Antibody Fv variants against a PRC-barrel domain protein

The starting design was an antibody Fv modelled against a PRC-barrel domain protein from Methanobrevibacter cuticularis. All structures and binding effects described here were computed, and none was measured. Residues are numbered sequentially along each chain, without an antibody numbering scheme.

Target sequence: MKVTDLIGMVVVDKNGESVGTVNDVDIDENSGSIKEVDLNLNQKIFSDERGVIEFDQIEDISYAVLLNAILDLE

Starting design: VH: QVQLQQSGPELVKPGVSVKISCKASGYTFTKYMMYWVKQRPGQGLEWIGWISPRSGKTKYNEKFKGKATLTADTSSSTASMQLSSLTSEDSAVYFCARTINYALGYWGQGTSVTVSS VL: DIVLTQSPASLAVSLGQRATISCRASESLDGEVGSNLNWYQQKPGQPPKLLIYRASRLASGIPARFSGSGSRTDFTLTINPVEADDVATYYCQQKMYGTITFGSGTKLEIK

Predicted starting complex, target first:
């Protein structure tokens, strides 16, 4: 999967909510691994426009980016 | 395997409070919200609210604000609902439930609350 | 507040026939990852059992004779063929943006 395929994907938490979309990825320049994922947050759920998750919060990438827990930002 | 074990039936007088517990097992309690649903005898299902055990954040159906109070104890993996100022309208079976694949796929066995006149 | 209107309130169907239950929402249930409507079966003395999620996706362990369809505001649960074990009450349910509404229920009986 290319990073450009990830951008704009819907993010779904363990509550099954569409919590946002992928805005960008932050790479650890030393390891070349994805470190963090920036989100455009769903304004029907969250007051903030942007959020950040750690890459290890992602359980699977299939029809959407599936998180391994509920997204509890506020 | 996921299990939600609810506390036993309650027979109470009007005006008092009751607390219903829901003990979760077979999954990481803090990773999922807990939902609460009311069902009066012979009636349909009515959403009460949810709680995030991780943050303690809650959301209530407006109808139940002031009636129901949701809490969660992460050390015991137990969600609880307190019903205050009980009336005959509060006589019902109360369920806790958790999501699977978006929808409420795991349900407790239900706790019957009977408010005697 | 999203209102779900279920019809009919009760339904009697012969064994082996098709049962069709309707659910109409007061506003669109379209979502980014599918329709935000679920279907449950409930037998007396038991908690609800999930049948269909996201309008058309069959829950694990549910027989393929249960199916769901629809989008936006109009949704249908179909049971084909109806078996004796299907005597129950059926509820539609929406779960959008942190809130939940249930339909009023449809009782299915064998005639």
């Amino acid at each position: 999967m290319k990073v450009t395929d990830l951008i704009g994907m819907v993010v779904v938490d363990k509550n099954g909510e569409s919590v946002g979309t992928v805005n960008d990825v932050d790479i650890d320049e030393n390891s070349g691994s994805i470190k963090e994922v920036d989100l455009n947050l769903n304004q029907k759920i969250f007051s903030d426009e942007r959020g950040v998750i750690e890459f290890d919060q992602i359980e699977d990438i299939s029809y959407a980016v599936l998180l391994n827990a509920i997204l509890d930002l506020e | 395997q996921v299990q939600l074990q609810q506390s036993g039936p309650e027979l109470v007088k009007p005006g008092v409070s009751v607390k219903i517990s829901c003990k979760a097992s077979g999954y990481t309690f803090t990773k999922y919200m807990m939902y609460w649903v009311k069902q009066r005898p012979g009636q349909g299902l009515e959403w009460i609210g949810w709680i995030s055990p991780r943050s303690g954040k809650t959301k209530y159906n407006e109808k139940f604000k002031g009636k129901a109070t949701l809490t969660a104890d992460t050390s015991s993996s137990t969600a609880s609902m307190q019903l205050s100022s009980l009336t005959s309208e509060d006589s019902a079976v109360y369920f806790c439930a958790r999501t699977i694949n978006y929808a409420l796929g795991y349900w407790g066995q239900g706790t019957s609350v009977t408010v005697s006149s | 507040d999203i209102v779900l209107t279920q019809s009919p309130a009760s339904l009697a169907v012969s064994l082996g026939q098709r049962a069709t239950i309707s659910c109409r929402a007061s506003e669109s249930l379209d979502g980014e990852v599918g329709s935000n409507l679920n279907w449950y079966q409930q037998k007396p003395g038991q908690p609800p059992k999930l049948l269909i999620y996201r309008a058309s996706r069959l829950a694990s362990g549910i027989p393929a004779r249960f199916s769901g369809s629809g989008s936006r505001t109009d949704f249908t649960l179909t049971i084909n063929p109806v078996e004796a074990d299907d005597v129950a009450t059926y509820y539609c349910q929406q779960k959008m943006y942190g809130t939940i509404t249930f339909g009023s229920g449809t009782k299915l009986e064998i005639k």

The two chains met over the target loop from K14 to S18. Heavy-chain Y32, Y35, T99 and Y102 contacted target K14, N15 and G16, while light-chain R54 and K95 made polar contacts with target N15, G16 and E17. On one side, heavy-chain K31 and M33 lay against target I70 and its surroundings, and heavy-chain S52 and S55 hydrogen-bonded to target D72. On the other, light-chain E32 and V33 covered target V10, V12, S18 and Y63, and light-chain Y97 rested on target K44 and I45. Each variant was built on the template, meaning the best design up to that point.

Variant 1. Heavy-chain Y32->F / S55->D / Y102->A changed a residue in each CDR, where the originals touched target K14, D72 and G16, respectively. Computed binding went down sharply, and the variant could not be placed reliably on the target. An aspartate might have repelled target D72, but the three mutations could not be judged separately.

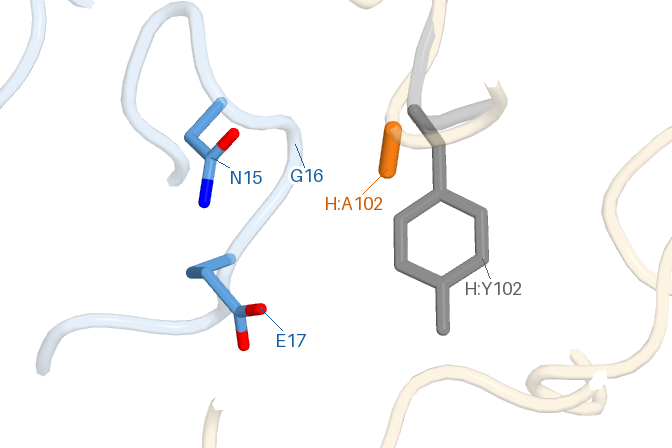
Heavy-chain Y102->A laid onto the template's pose near target N15, G16 and E17, with the old side chain gray, the new one orange and target residues blue. Each close-up shows one of several predicted models, with close polar atoms joined by dashes; some don't hold up in repeat predictions, and the text doesn't count them.

Variant 2. Heavy-chain Y32->H / T99->W was combined with light-chain Y97->D. The tyrosines had rested on target K14 and on target K44 and I45, respectively, and the threonine, in CDR-H3, had hydrogen-bonded to the target K14 backbone. The set was predicted to be harmful and left the binding position uncertain. Tryptophan may have been too large so near the target's main chain, though its effect was not isolated.

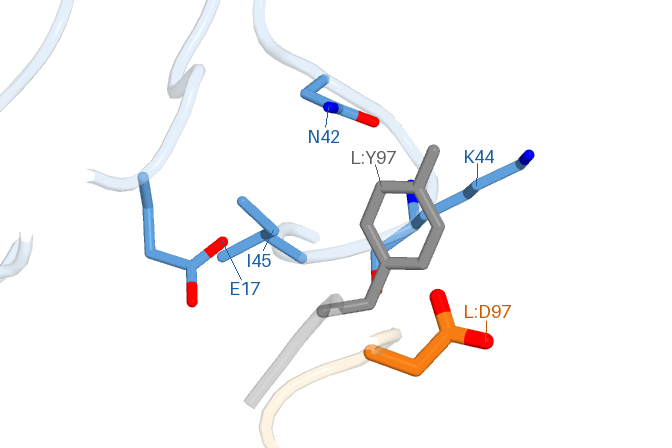
Light-chain Y97->D laid onto the template's pose, with target E17, N42, K44 and I45.

Variant 3. Light-chain R57->Y replaced a CDR-L2 arginine that had no consistent contact with the target. It scored below the template, with no dependable pose. The contacts did not explain the loss.

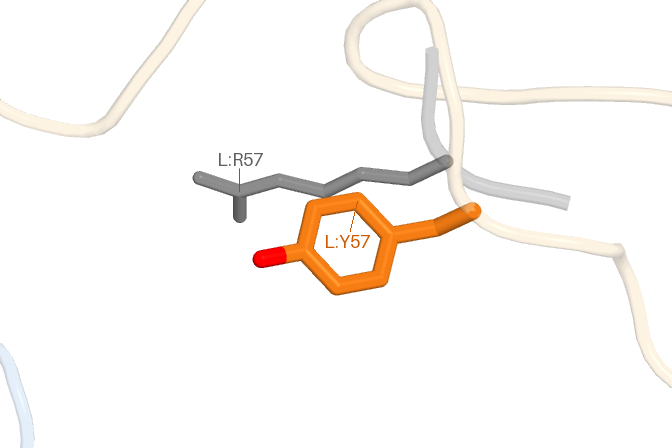
Light-chain R57->Y, with no target residue near enough to be drawn.

Variant 4. Heavy-chain T30->I / Y32->Q altered a threonine that only grazed target I70 and the tyrosine lying against target K14. The modelled interface deteriorated severely, and no clear binding arrangement emerged. An aromatic ring offers a broad surface for a lysine's hydrocarbon stem, so losing it was a plausible cause, although the isoleucine could also have contributed.

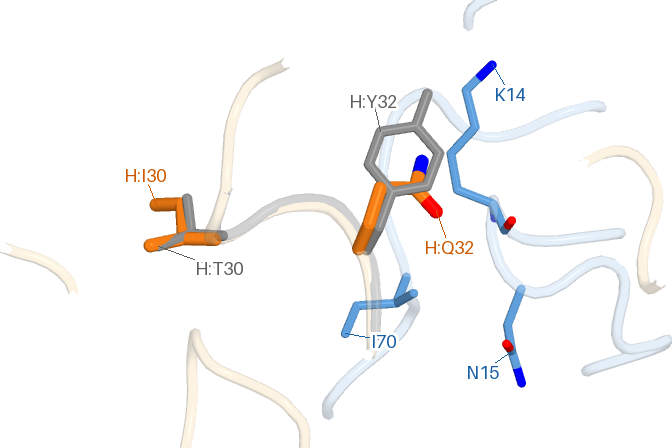
Heavy-chain T30->I / Y32->Q laid onto the template's pose, with target K14, N15 and I70.

Variant 5. Heavy-chain M33->Y / I100->E was joined by light-chain I100->T. The methionine, in CDR-H1, had rested on target I70, and neither isoleucine had a lasting target contact. Computed binding went up greatly, and this variant became the template. Heavy-chain Y33 reached both target N15 and I70, while both residues at position 100 stayed out of contact. Heavy-chain R54 gained a salt bridge to target D72, and heavy-chain S55 a backbone hydrogen bond to it. Light-chain R54 switched its hydrogen bond from target G16 to Y63, and light-chain K95 lost its salt bridge to target E17. A ring spanning two target loops seemed the likeliest benefit, but the credit belonged to the three mutations together.

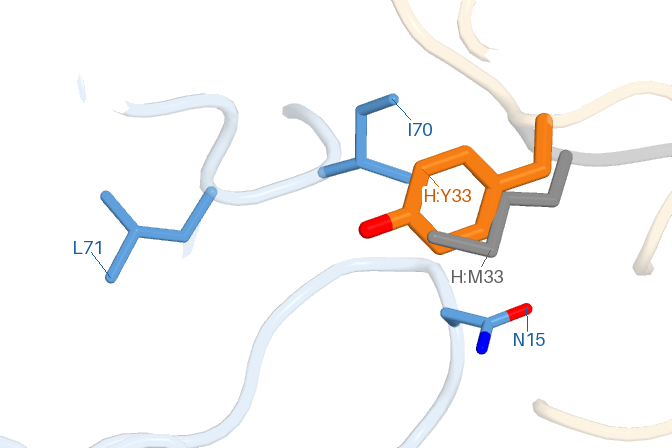
Heavy-chain M33->Y beside target N15, I70 and L71.

Variant 6. Heavy-chain Y33->H / R54->G came with light-chain R54->F. The tyrosine had spanned target N15 and I70, the heavy-chain arginine had paired with target D72, and the light-chain arginine had hydrogen-bonded to target Y63. The combination was predicted to be harmful. Histidine kept both of the tyrosine's partners, but neither replacement at position 54 stayed in touch with the target, and light-chain E32 no longer packed against target S18. The smaller ring, the lost arginine contacts or both could have been responsible.

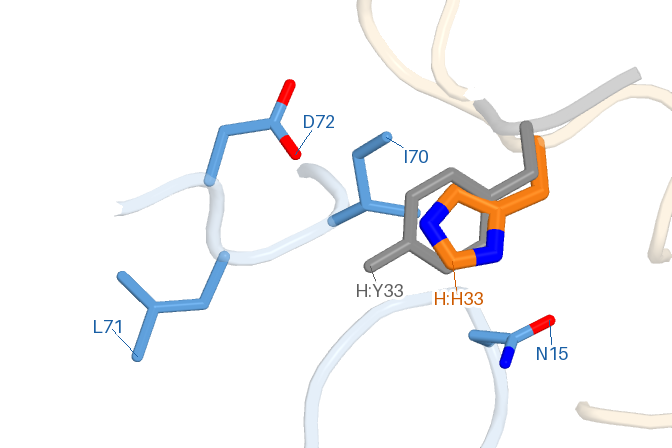
Heavy-chain Y33->H with target N15, I70, L71 and D72.

Variant 7. Light-chain E32->F / Y97->D changed a CDR-L1 glutamate that touched target V10 and S18, and a CDR-L3 tyrosine that packed against and hydrogen-bonded to target K44. Computed binding stayed about level, and the template was retained. Phenylalanine kept target V10 but lost S18. Aspartate formed a salt bridge with target K44 and a hydrogen bond with target N42, and kept the position's backbone bond to target E17. It also brought its negative charge close to that glutamate, so gains and costs may have cancelled.

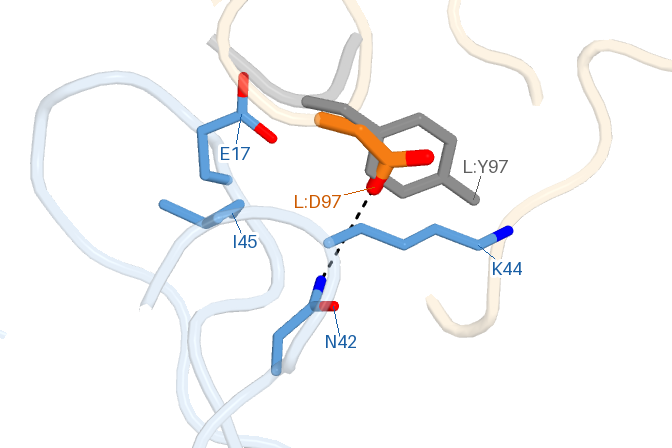
Light-chain Y97->D among target E17, N42, K44 and I45.

Variant 8. Heavy-chain R54->W / Y102->I replaced the arginine paired with target D72 and the tyrosine now covering target V12 and G16. The pair was predicted to be harmless but no better, and was not kept. Tryptophan lay against target D72 without a salt bridge, and isoleucine touched only target G16. Heavy-chain S55 lost its backbone bond to target D72, while light-chain R54 returned to target G16 and light-chain K95 gained a bond to target N15. The salt bridge therefore appeared dispensable, at least in this combination.

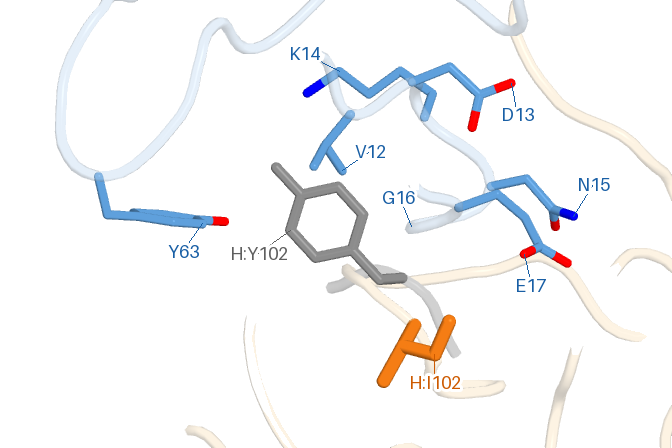
Heavy-chain Y102->I with target V12 through E17 and Y63.

Variant 9. Heavy-chain S52->Y / T99->D changed two small hydroxyl residues, hydrogen-bonded to target D72 and the target K14 backbone, respectively. The variant scored far below the template and found no reliable pose. Tyrosine may have crowded the space beside target D72, and aspartate cannot donate a side-chain hydrogen bond as threonine can. Either could have accounted for the drop.

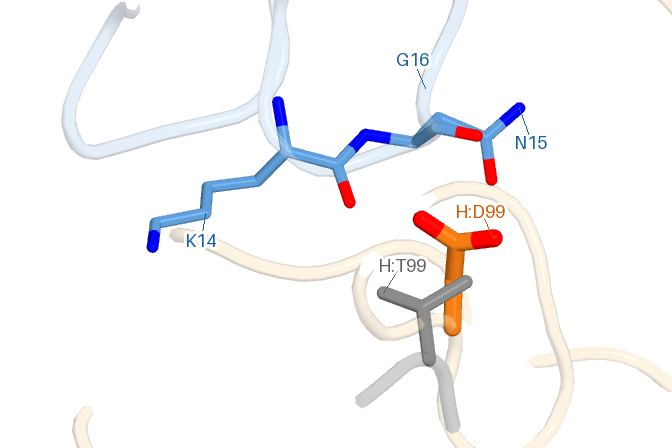
Heavy-chain T99->D laid onto the template's pose, with target K14, N15 and G16.

Variant 10. Light-chain R54->L removed the CDR-L2 arginine that hydrogen-bonded to target Y63. The modelled interface neither improved nor deteriorated appreciably, so the template stood. Leucine made no regular target contact, light-chain V33 slipped off target V12, and heavy-chain S55 lost its backbone bond to target D72. This arginine apparently contributed little, which suggested that its replacement alone had not caused the loss in variant 6.

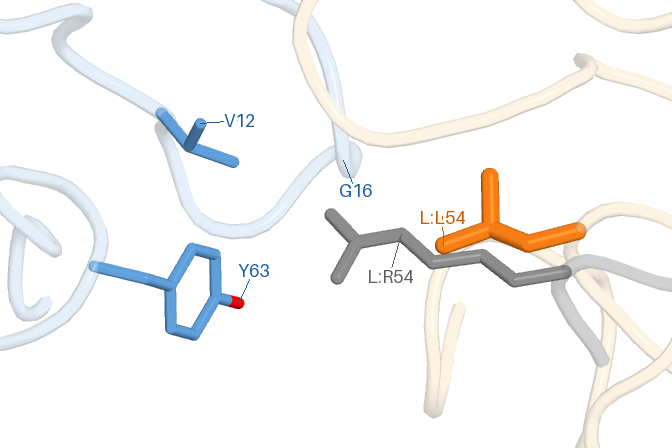
Light-chain R54->L near target V12, G16 and Y63.

Variant 11. Heavy-chain S52->N was paired with light-chain K95->T. The serine had hydrogen-bonded to target D72, and the lysine, in CDR-L3, to the target N15 backbone. They were predicted to be very harmful together, and the Fv's placement became uncertain. Both replacements were polar, but asparagine is larger than serine and threonine much shorter than lysine, so one or both may have missed the geometry these bonds needed.

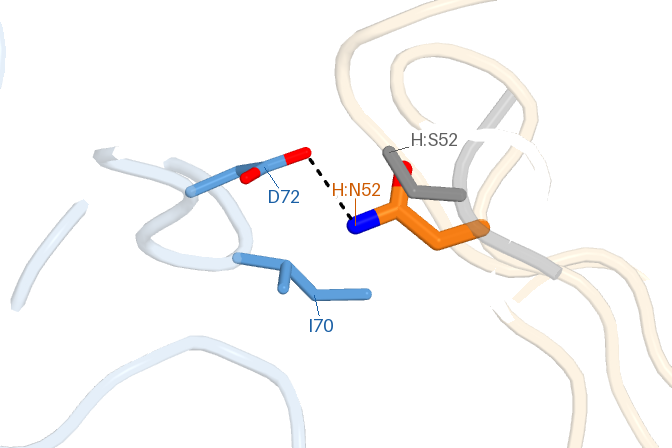
Heavy-chain S52->N beside target I70 and D72.

Variant 12. Light-chain V33->M lengthened the CDR-L1 side chain resting on target V12 and Y63. It scored about level with the template and was not carried forward. Methionine kept both contacts and added target V10, while light-chain K95 gained a bond to target N15 and light-chain R54 lost its bond to target Y63. The hydrophobic patch seemed to accept a longer side chain without rewarding it.

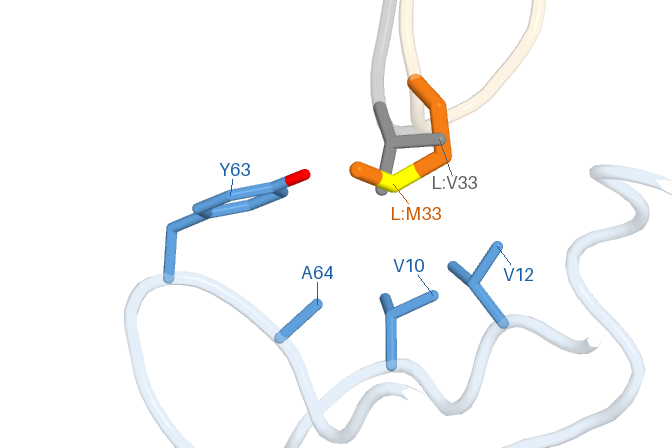
Light-chain V33->M against target V10, V12, Y63 and A64.

Variant 13. Heavy-chain T99->H changed only the threonine bonded to the target K14 backbone. Computed binding fell steeply, and no trustworthy pose remained. This single mutation showed that the position was sensitive in its own right. Together with the tryptophan and aspartate variants, it suggested a need for a compact, neutral hydrogen-bonding group next to the target loop.

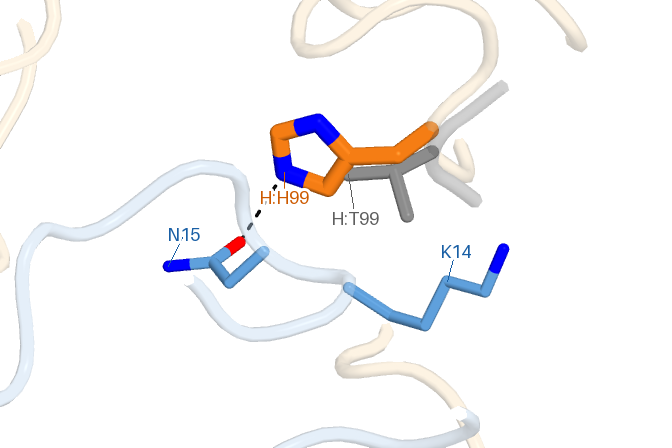
Heavy-chain T99->H next to target K14 and N15.

Variant 14. Heavy-chain Y32->W / Y102->I was combined with light-chain G98->Y. The tyrosines had touched target K14 and target V12 and G16, respectively, and the glycine had bonded through its backbone to target E17. The modelled interface deteriorated greatly. Tryptophan still lay on target K14 and isoleucine on target G16, while the new tyrosine added a hydrogen bond to target D13 and packing against target N15, E17 and I45. However, heavy-chain T99 lost its bond to target K14, and contacts with target D72 and S18 thinned. Since the isoleucine had been tolerated in variant 8, one or both new rings may have displaced the central loop.

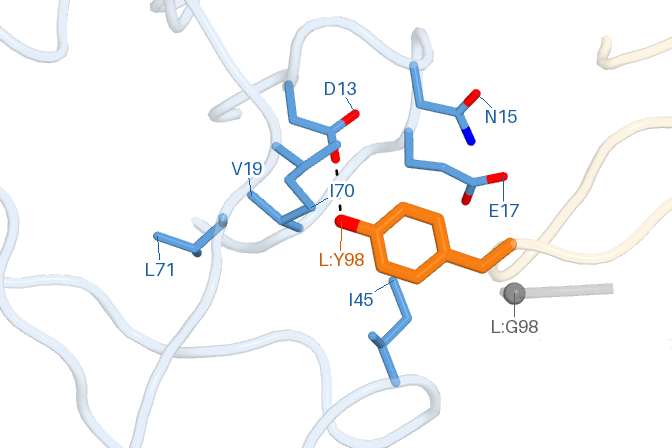
Light-chain G98->Y with target D13, N15, E17, V19, I45, I70 and L71.

Variant 15. Heavy-chain Y33->N / S55->T came with light-chain K95->Y. The original residues had, in turn, spanned target N15 and I70, hydrogen-bonded to target D72, and hydrogen-bonded to the target N15 backbone. The variant scored well below the template, a large loss, and could not be positioned with confidence. Two mutations removed partners of target N15, a plausible cause, although the threonine could not be cleared.

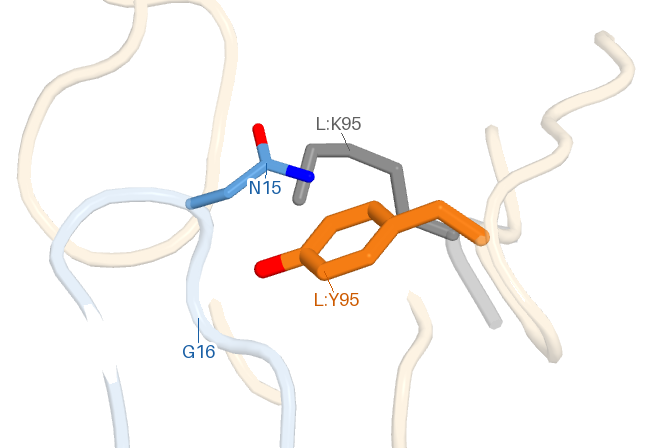
Light-chain K95->Y laid onto the template's pose, with target N15 and G16.

Variant 16. Light-chain A59->Q / Y97->D changed a CDR-L2 alanine with no persistent target contact and the tyrosine touching target K44 and E17. The pair was predicted to be helpful and became the template. Glutamine stayed out of contact, aspartate only packed against target K44, and light-chain K95 gained a hydrogen bond to target N15. An acid near a lysine was chemically reasonable, but this model showed no salt bridge between them, and the contacts did not settle which mutation helped.

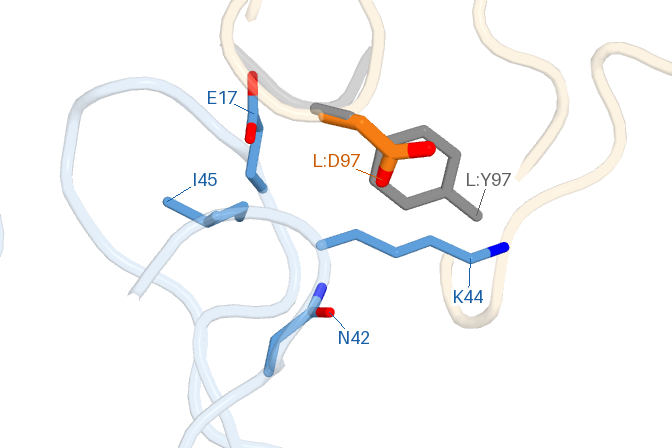
Light-chain Y97->D near target E17, N42, K44 and I45.

Variant 17. Heavy-chain Y102->S shrank the CDR-H3 residue resting on target G16. Computed binding went up, and the mutation was kept. Serine still touched target G16, heavy-chain T99 now packed against target N15, light-chain R54 bonded to the target G16 backbone, and light-chain K95 regained its salt bridge with target E17. A small polar residue may have let the target loop settle closer. That would make the heavy-chain Y32 and S55 mutations the likelier culprits in variant 1, though alanine was never tested alone.

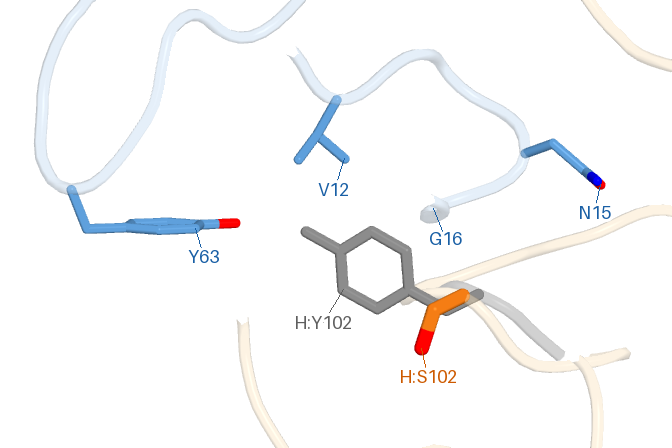
Heavy-chain Y102->S with target V12, N15, G16 and Y63.

Variant 17 was the best design overall, scoring far above the start with a confidently predicted interface. It carried heavy-chain M33->Y / I100->E / Y102->S and light-chain A59->Q / Y97->D / I100->T.

Final design: VH: QVQLQQSGPELVKPGVSVKISCKASGYTFTKYYMYWVKQRPGQGLEWIGWISPRSGKTKYNEKFKGKATLTADTSSSTASMQLSSLTSEDSAVYFCARTENSALGYWGQGTSVTVSS VL: DIVLTQSPASLAVSLGQRATISCRASESLDGEVGSNLNWYQQKPGQPPKLLIYRASRLQSGIPARFSGSGSRTDFTLTINPVEADDVATYYCQQKMDGTTTFGSGTKLEIK

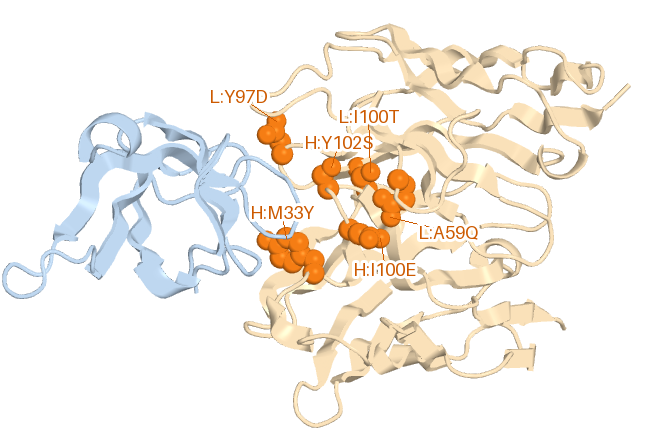
The final complex, with the target pale blue, the binder pale orange and side chains differing from the start as orange spheres.

The predictions favored a close, largely polar fit around target K14 to E17. Heavy-chain T99 and light-chain K95 bonded to that loop's backbone, heavy-chain Y35 bonded to target N15, and serine suited heavy-chain position 102 better than tyrosine. The best designs had tyrosines at heavy-chain 32, against target K14, and 33, across target N15 and I70. They also kept heavy-chain K31 bonded backbone to backbone with target I70, and small hydroxyl side chains at heavy-chain 52 and 55 facing target D72.

The edges appeared more forgiving. Valine or methionine served at light-chain 33 over target V12 and Y63, and light-chain R54 was replaceable. Aspartate fitted at light-chain 97, where in the final model it paired with target K44 and hydrogen-bonded to target N42.

The predictions argued most directly against heavy-chain T99->H and, for reasons unexplained, light-chain R57->Y. Every variant altering heavy-chain Y32, S52 or S55, or light-chain K95, also scored lower, though always alongside other mutations. Added bulk near the central loop was disfavored even when it made new contacts, and the computed results rewarded preserving the hydrogen bonds to that loop's backbone.